# An antibody Fv against a Clostridium DUF2922 protein

The surface covered by this antibody Fv ran from a strand, across a loop, along a helix and into the loop beyond it. It was largely hydrophobic, with charged side chains on the helix, and belonged to a DUF2922 domain-containing protein from Clostridium.

Target sequence: MSKTLKLKFSNASGKNVSINIPNISDAVTSDQVKLLTSDIISKAIFTSQGGSLKKVISADLVENKTTNLLQ

Starting Fv: VH: EVQLVQSGAEVKKPGSSVKVSCKASGGTFRFFAISWVRQAPGQGLEWMGGIIILIGFKNYAQKFQGRVTITADESTSTAYMELSSLRSEDTAVYYCARDELGLDNDAPSWGQGTLVTVSS VL: NFMLTQPHSVSESPGKTVTISCTRSSGGKIGKAIYWYQQRPGSAPTTVIYRADKRASGVPDRFSGSIDSSSNSASLTISGLKTEDEADYYCQSYGRSGFDLVFGGGTKLTVL

Predicted structure:
Amino acid sequence: MSKTLKLKFSNASGKNVSINIPNISDAVTSDQVKLLTSDIISKAIFTSQGGSLKKVISADLVENKTTNLLQ
Amino acid sequence: EVQLVQSGAEVKKPGSSVKVSCKASGGTFRFFAISWVRQAPGQGLEWMGGIIILIGFKNYAQKFQGRVTITADESTSTAYMELSSLRSEDTAVYYCARDELGLDNDAPSWGQGTLVTVSS
Amino acid sequence: NFMLTQPHSVSESPGKTVTISCTRSSGGKIGKAIYWYQQRPGSAPTTVIYRADKRASGVPDRFSGSIDSSSNSASLTISGLKTEDEADYYCQSYGRSGFDLVFGGGTKLTVL
């Protein structure tokens, strides 16, 4: 099973920017995600065409489950 | 102060594997991002991959995809890098480094390095 | 990904000032996620500058970092140059995804 953390931020131009982090731990919590998103903004490692990331818009943990029905 | 202490030098034959450890002291290990960087004799620094421990996220340089495995053990505050199918070009000093993708506020820090020699 | 280009070598006399450049290739602007490492022969790298202009603990204030947007480059400046500053210097940033590290090719500083 794989989980993807889908993060959405607004940048300095007011545009939305998405960062997707695949194959993360099953044990990721809301508090851990809040720390991560705050750190992403403060350290300015991720950039965009419309400037630095300013605000967290959303953070979603998406899980895909595939079942082979032909076994 | 965060310190990273690596396992000792290794001599390996082509086709085998090596697993290098990186034990952290100081700080909060689960907040670290650990990168692995190697340096062949007389060459520059080459990033191999890393792990963001808190979220379990691993990323590998494409050159090493399929040969490198990076793990972390929170109970021992130790990160590991395993490189398989070794060849003579893999002779290098291997460093672990605590990089800025982590949640801690300190400047990056480096382990002392582990020499891996691959010879027949 | 992009490349970070450094001069292969620089040299300067004790007491003088040297600047080592780190230029990002086309395809994006250099940002504040720039790091500088010092490596003496036979030793591991150590951090000198992080986040473009912050000195690591214990680093003398004669070391400084800066960004020049017009040339799309970062710089490490060492004033009051000492013979002990003779080392290899590497710049580092993050790739386009933000999760991979990109290193410059390194600069050998000679103090004559």

Nothing was measured in the laboratory: all structures and binding effects were computed. Residues are numbered sequentially along each chain, not by an antibody scheme.

## 1. Heavy-chain F57M + light-chain F99I

With heavy-chain F57M + light-chain F99I, predicted affinity fell. Heavy-chain Phe57 had rested on target Ile21, Pro22 and Ile24, and light-chain Phe99 on target Ile19, Ile21 and Phe46. The variant could not be placed reliably, and neither change could be blamed alone. The starting Fv remained the parent sequence.

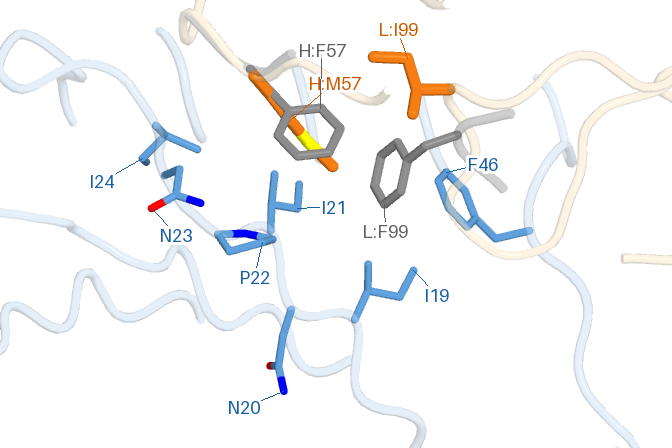
Heavy-chain F57M + light-chain F99I laid onto the earlier pose near target Ile21, Pro22 and Phe46, with old side chains gray, new ones orange and target residues blue. These views use one predicted model apiece and draw its polar contacts as dashes; only those that persist from model to model count as bonds in the text.

## 2. Light-chain Y94T

Light-chain Y94T, in CDR-L3, was predicted to destabilize the complex. The tyrosine had lain against target Ile45. Threonine was probably too short to replace that ring, although no dependable pose was available to confirm it.

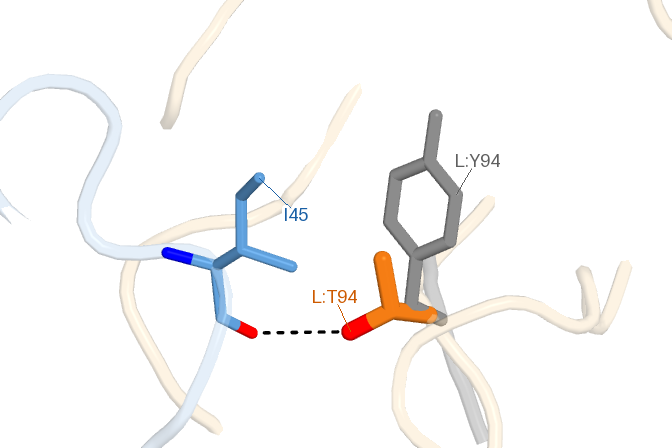
Light-chain Y94T beside target Ile45.

## 3. Heavy-chain I55E

The heavy-chain I55E variant was expected to be a weaker binder. This CDR-H2 isoleucine had touched target Ile21 and Val28 while its backbone hydrogen-bonded to that of target Ser25. The new pose was uncertain, but a carboxylate would plausibly be costly to bury among such nonpolar neighbors.

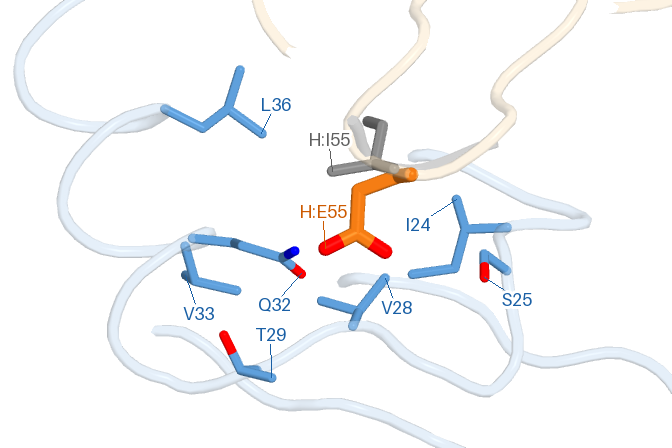
Heavy-chain I55E laid onto the earlier pose, near target Ile24, Ser25, Val28 and Leu36.

## 4. Heavy-chain F57L

Heavy-chain F57L lowered predicted affinity and yielded no trustworthy pose. Leucine kept the position hydrophobic, so the loss suggested that target Ile21, Pro22 and Ile24 were better served by a broad, flat ring.

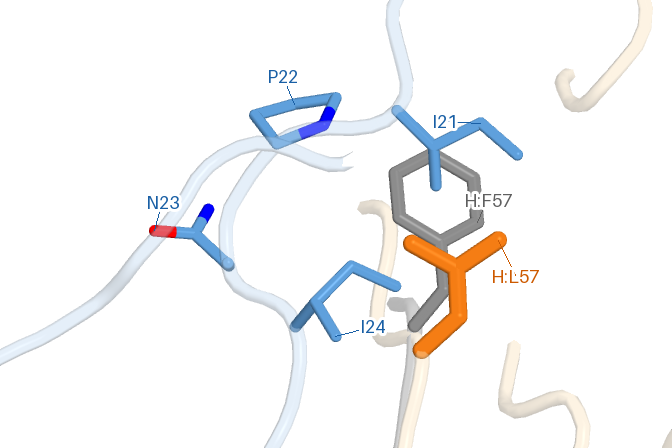
Heavy-chain F57L with target Ile21, Pro22, Asn23 and Ile24.

## 5. Heavy-chain F31N

After heavy-chain F31N, predicted affinity rose sharply, and the variant became the parent sequence. Neither residue at this CDR-H1 position held a persistent contact with the target, and heavy-chain Leu103 lost its packing against target Asp39. The contacts did not explain the gain.

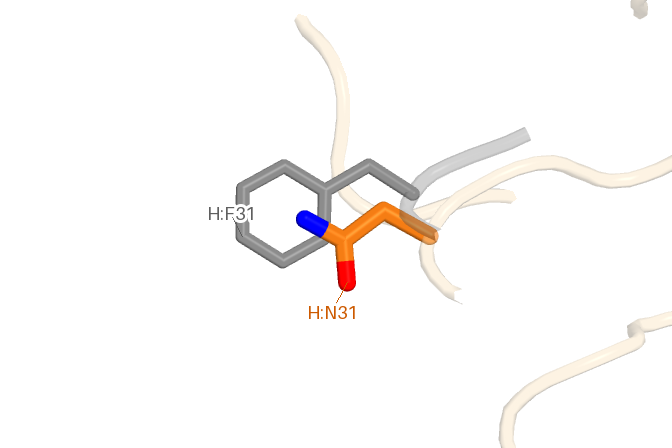
Heavy-chain F31N, with no target residue near enough to draw.

## 6. Heavy-chain L103D + light-chain A33G

Heavy-chain L103D + light-chain A33G was predicted to stabilize the complex, and both changes were carried forward. In CDR-H3, Leu103 had covered target Leu35 and Leu36, whereas the aspartate only grazed target Asp39 and Lys43. In CDR-L1, Ala33 had met target Ile45, whereas the glycine just brushed target Lys43 and Ala44.

The Fv also shifted. Heavy-chain Leu101 left target Ile45 to take over Leu35 and Leu36, and heavy-chain Asp99 formed a salt bridge with target Lys43. This rearrangement may have outweighed the lost packing, including that of heavy-chain Ile55 on target Ile21, but neither change was tried alone.

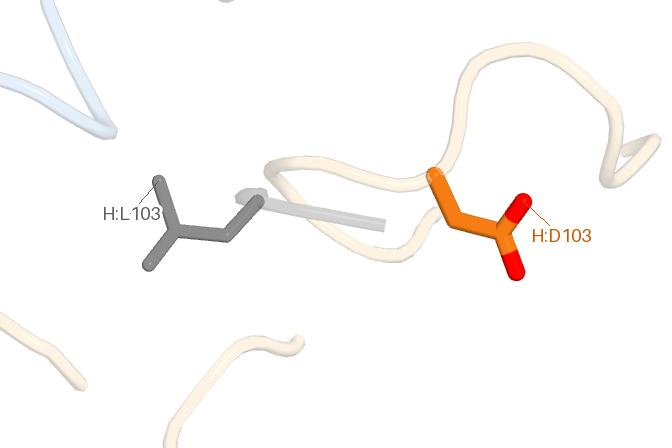
Heavy-chain L103D, with the old binder laid onto the new pose and no target residue near enough to draw.

## 7. Heavy-chain I55V + G56L

Heavy-chain I55V + G56L was expected to give a weaker binder. In the shifted pose, heavy-chain Ile55 had reached target Ile24, Val28 and Leu36. Valine kept only Ile24 and the backbone bond to target Ser25, against which the new leucine also settled. The shorter side chain was a plausible cause, though this step did not isolate it.

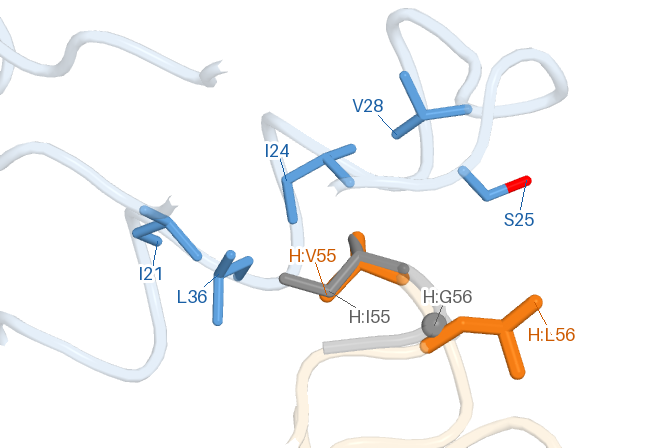
Heavy-chain I55V + G56L with target Ile24, Ser25, Val28 and Leu36.

## 8. Heavy-chain G56L

Heavy-chain G56L alone left predicted affinity about level and was not kept. The glycine had skimmed target Asn23, and the leucine found no lasting partner. That pointed to the valine, alone or in combination, as the liability in step 7.

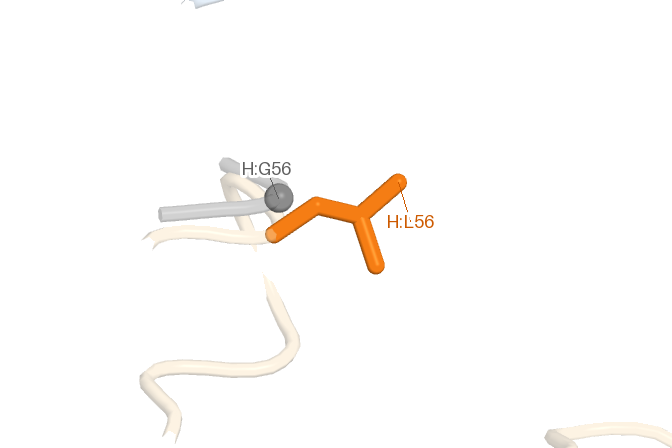
Heavy-chain G56L, with no target residue within drawing range.

## 9. Heavy-chain F57Y

The heavy-chain F57Y variant was expected to bind about as well as the parent sequence, which was retained. Tyrosine stayed on target Ile21 and Pro22 but let go of Ile24. Set beside leucine in step 4, this suggested that the aromatic ring mattered and the hydroxyl added little.

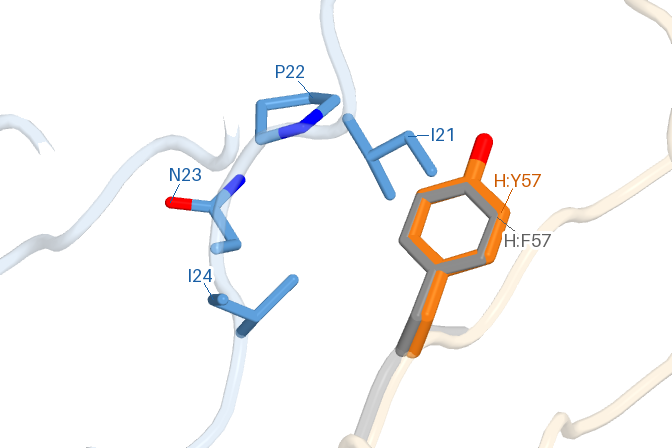
Heavy-chain F57Y beside target Ile21, Pro22 and Ile24.

## 10. Light-chain G98H

With light-chain G98H, predicted affinity fell steeply. The CDR-L3 glycine had made only glancing contact with target Ile45 and Phe46. Histidine pressed against target Ile19 and Phe46, and heavy-chain Ile55 regained target Ile21, but light-chain Phe99 lost target Ile40. The added bulk may have disturbed how the loop sat.

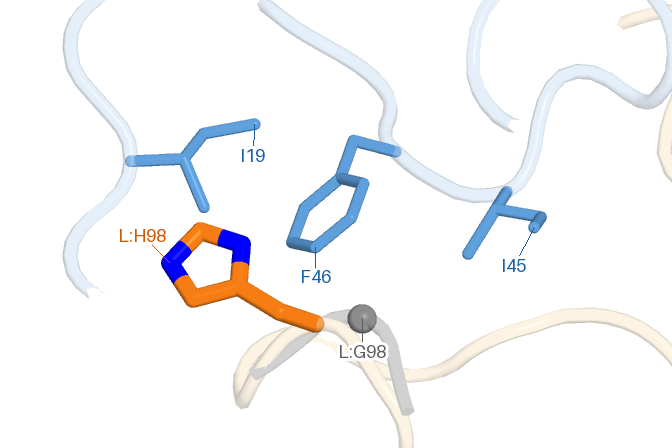
Light-chain G98H with target Ile19, Ile45 and Phe46.

## 11. Heavy-chain L101I

Heavy-chain L101I was expected to make a stronger binder and entered the parent sequence. Like leucine, isoleucine lay against Leu35, Leu36 and Asp39 on the target helix, while heavy-chain Ile55 recovered its contact with target Ile21. Branching closer to the backbone may have fitted this surface more snugly.

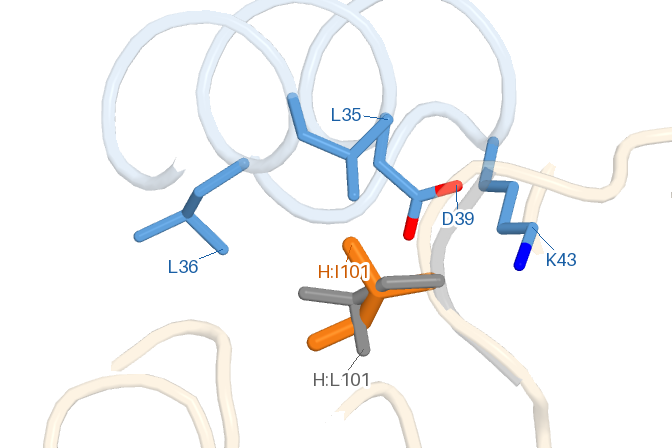
Heavy-chain L101I with target Leu35, Leu36, Asp39 and Lys43.

## 12. Heavy-chain I101E

Heavy-chain I101E was predicted to destabilize the complex severely. Glutamate kept none of the isoleucine's packing on the helix. The hydrogen bonds from heavy-chain Gly102 to target Asp39 and from heavy-chain Asp104 to target Ser42 also disappeared. A negative charge probably suited neither the target's leucines nor its nearby aspartate.

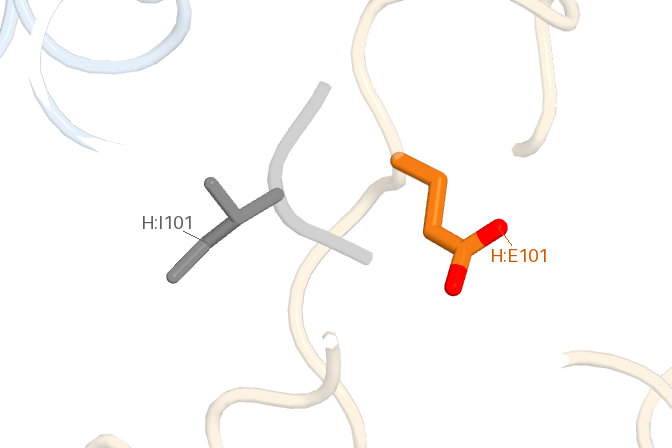
Heavy-chain I101E, with the old binder laid onto the new pose and no target residue close enough to show.

## 13. Light-chain G98M

Light-chain G98M brought a large fall in predicted affinity. Methionine reached target Ile21 and Ile40, but light-chain Phe99 lost target Ile21, heavy-chain Phe57 lost target Pro22, and heavy-chain Ile55 lost its backbone bond to target Ser25. As with histidine, the result suggested that the loop needed glycine's small size or backbone freedom.

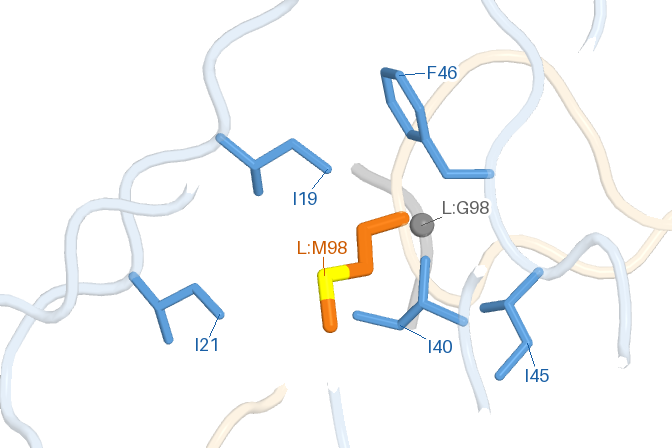
Light-chain G98M among target Ile21, Ile40, Ile45 and Phe46.

## 14. Heavy-chain I55F + E100D

The heavy-chain I55F + E100D variant was expected to be a much weaker binder. Phenylalanine gave up target Ile21 and extended to Gln32 and Val33, while aspartate preserved the backbone hydrogen bond to target Lys43. Heavy-chain Ile101 came away from target Leu36 and Asp39. The ring may have crowded the helix, but the effects of the changes could not be separated.

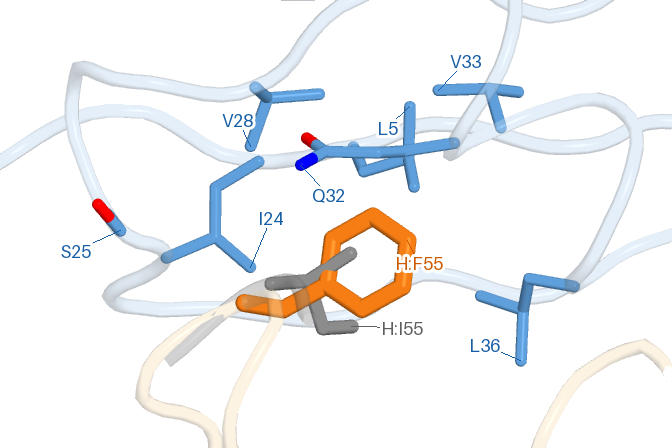
Heavy-chain I55F with target Ile24, Val28, Gln32, Val33 and Leu36.

## 15. Heavy-chain D103S + light-chain F99P

Under heavy-chain D103S + light-chain F99P, predicted affinity fell a long way. Serine lost the aspartate's faint contacts, and proline merely grazed target Ile45 where phenylalanine had spanned target Ile21, Ile40, Ile45 and Phe46. The Fv moved, parting heavy-chain Ile55 from target Ser25 and Val28. Loss of the ring seemed the likelier cause, though the pairing left that open.

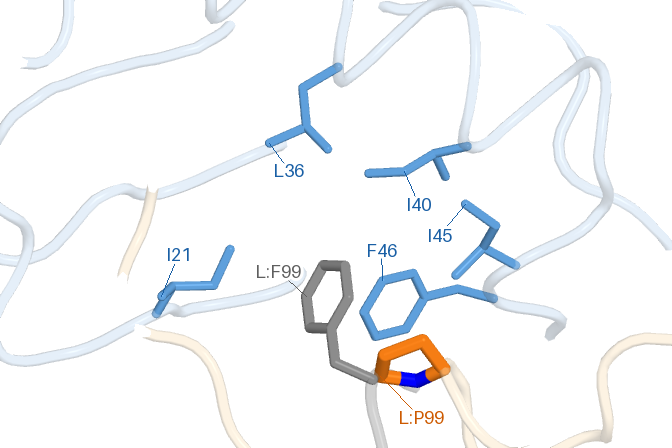
Light-chain F99P with target Ile21, Ile40, Ile45 and Phe46.

## 16. Light-chain F99S

Light-chain F99S was predicted to destabilize the complex greatly. Small, polar serine made no sustained contact with the hydrophobic target cluster that phenylalanine had covered. Replacing this ring was thus enough for a large loss, in keeping with step 15.

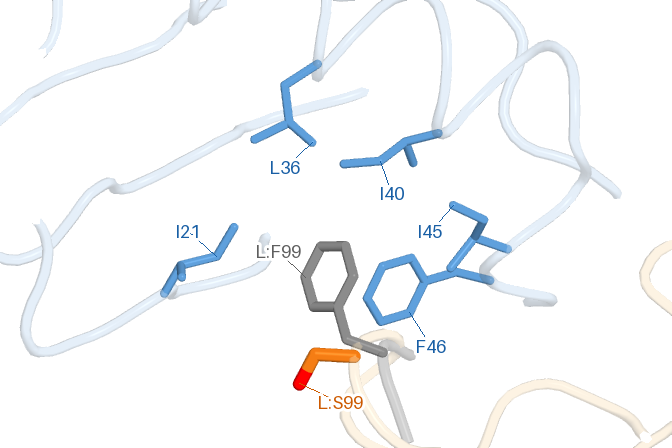
Light-chain F99S near target Ile21, Ile40, Ile45 and Phe46.

## The resulting design

The best design was the parent sequence established in step 11, carrying heavy-chain F31N + L101I + L103D and light-chain A33G. Its predicted affinity was far above that of the starting Fv, and its interface was modelled with confidence.

Final Fv: VH: EVQLVQSGAEVKKPGSSVKVSCKASGGTFRNFAISWVRQAPGQGLEWMGGIIILIGFKNYAQKFQGRVTITADESTSTAYMELSSLRSEDTAVYYCARDEIGDDNDAPSWGQGTLVTVSS VL: NFMLTQPHSVSESPGKTVTISCTRSSGGKIGKGIYWYQQRPGSAPTTVIYRADKRASGVPDRFSGSIDSSSNSASLTISGLKTEDEADYYCQSYGRSGFDLVFGGGTKLTVL

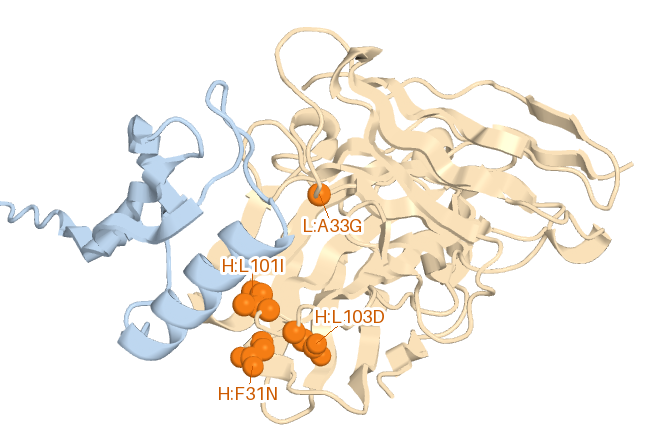
The whole final complex, with the target pale blue, the binder pale orange and side chains that differ from the start as orange spheres.

## What the predictions favored

The predictions favored hydrophobic anchors of particular shapes. Light-chain Phe99 covered target Ile21, Ile40, Ile45 and Phe46, with light-chain Tyr94 also on Ile45. Heavy-chain position 57 did best with an aromatic ring over target Ile21 and Pro22. Isoleucine was preferred at heavy-chain position 55, against target Ile21, Ile24, Val28 and Leu36, and at heavy-chain position 101, against the target helix.

Polar contacts accompanied these anchors, notably the heavy-chain backbone bonds to target Ser25, Asp39 and Lys43 and the salt bridge from heavy-chain Asp99 to target Lys43. Heavy-chain Asn31 was strongly favored over phenylalanine for no visible reason, and heavy-chain Asp103 with light-chain Gly33 was supported only as a pair.

The predictions argued against glutamate at heavy-chain positions 55 and 101, against replacing the aromatic anchors with smaller side chains, and against bulk in place of light-chain Gly98, even where it made new contacts.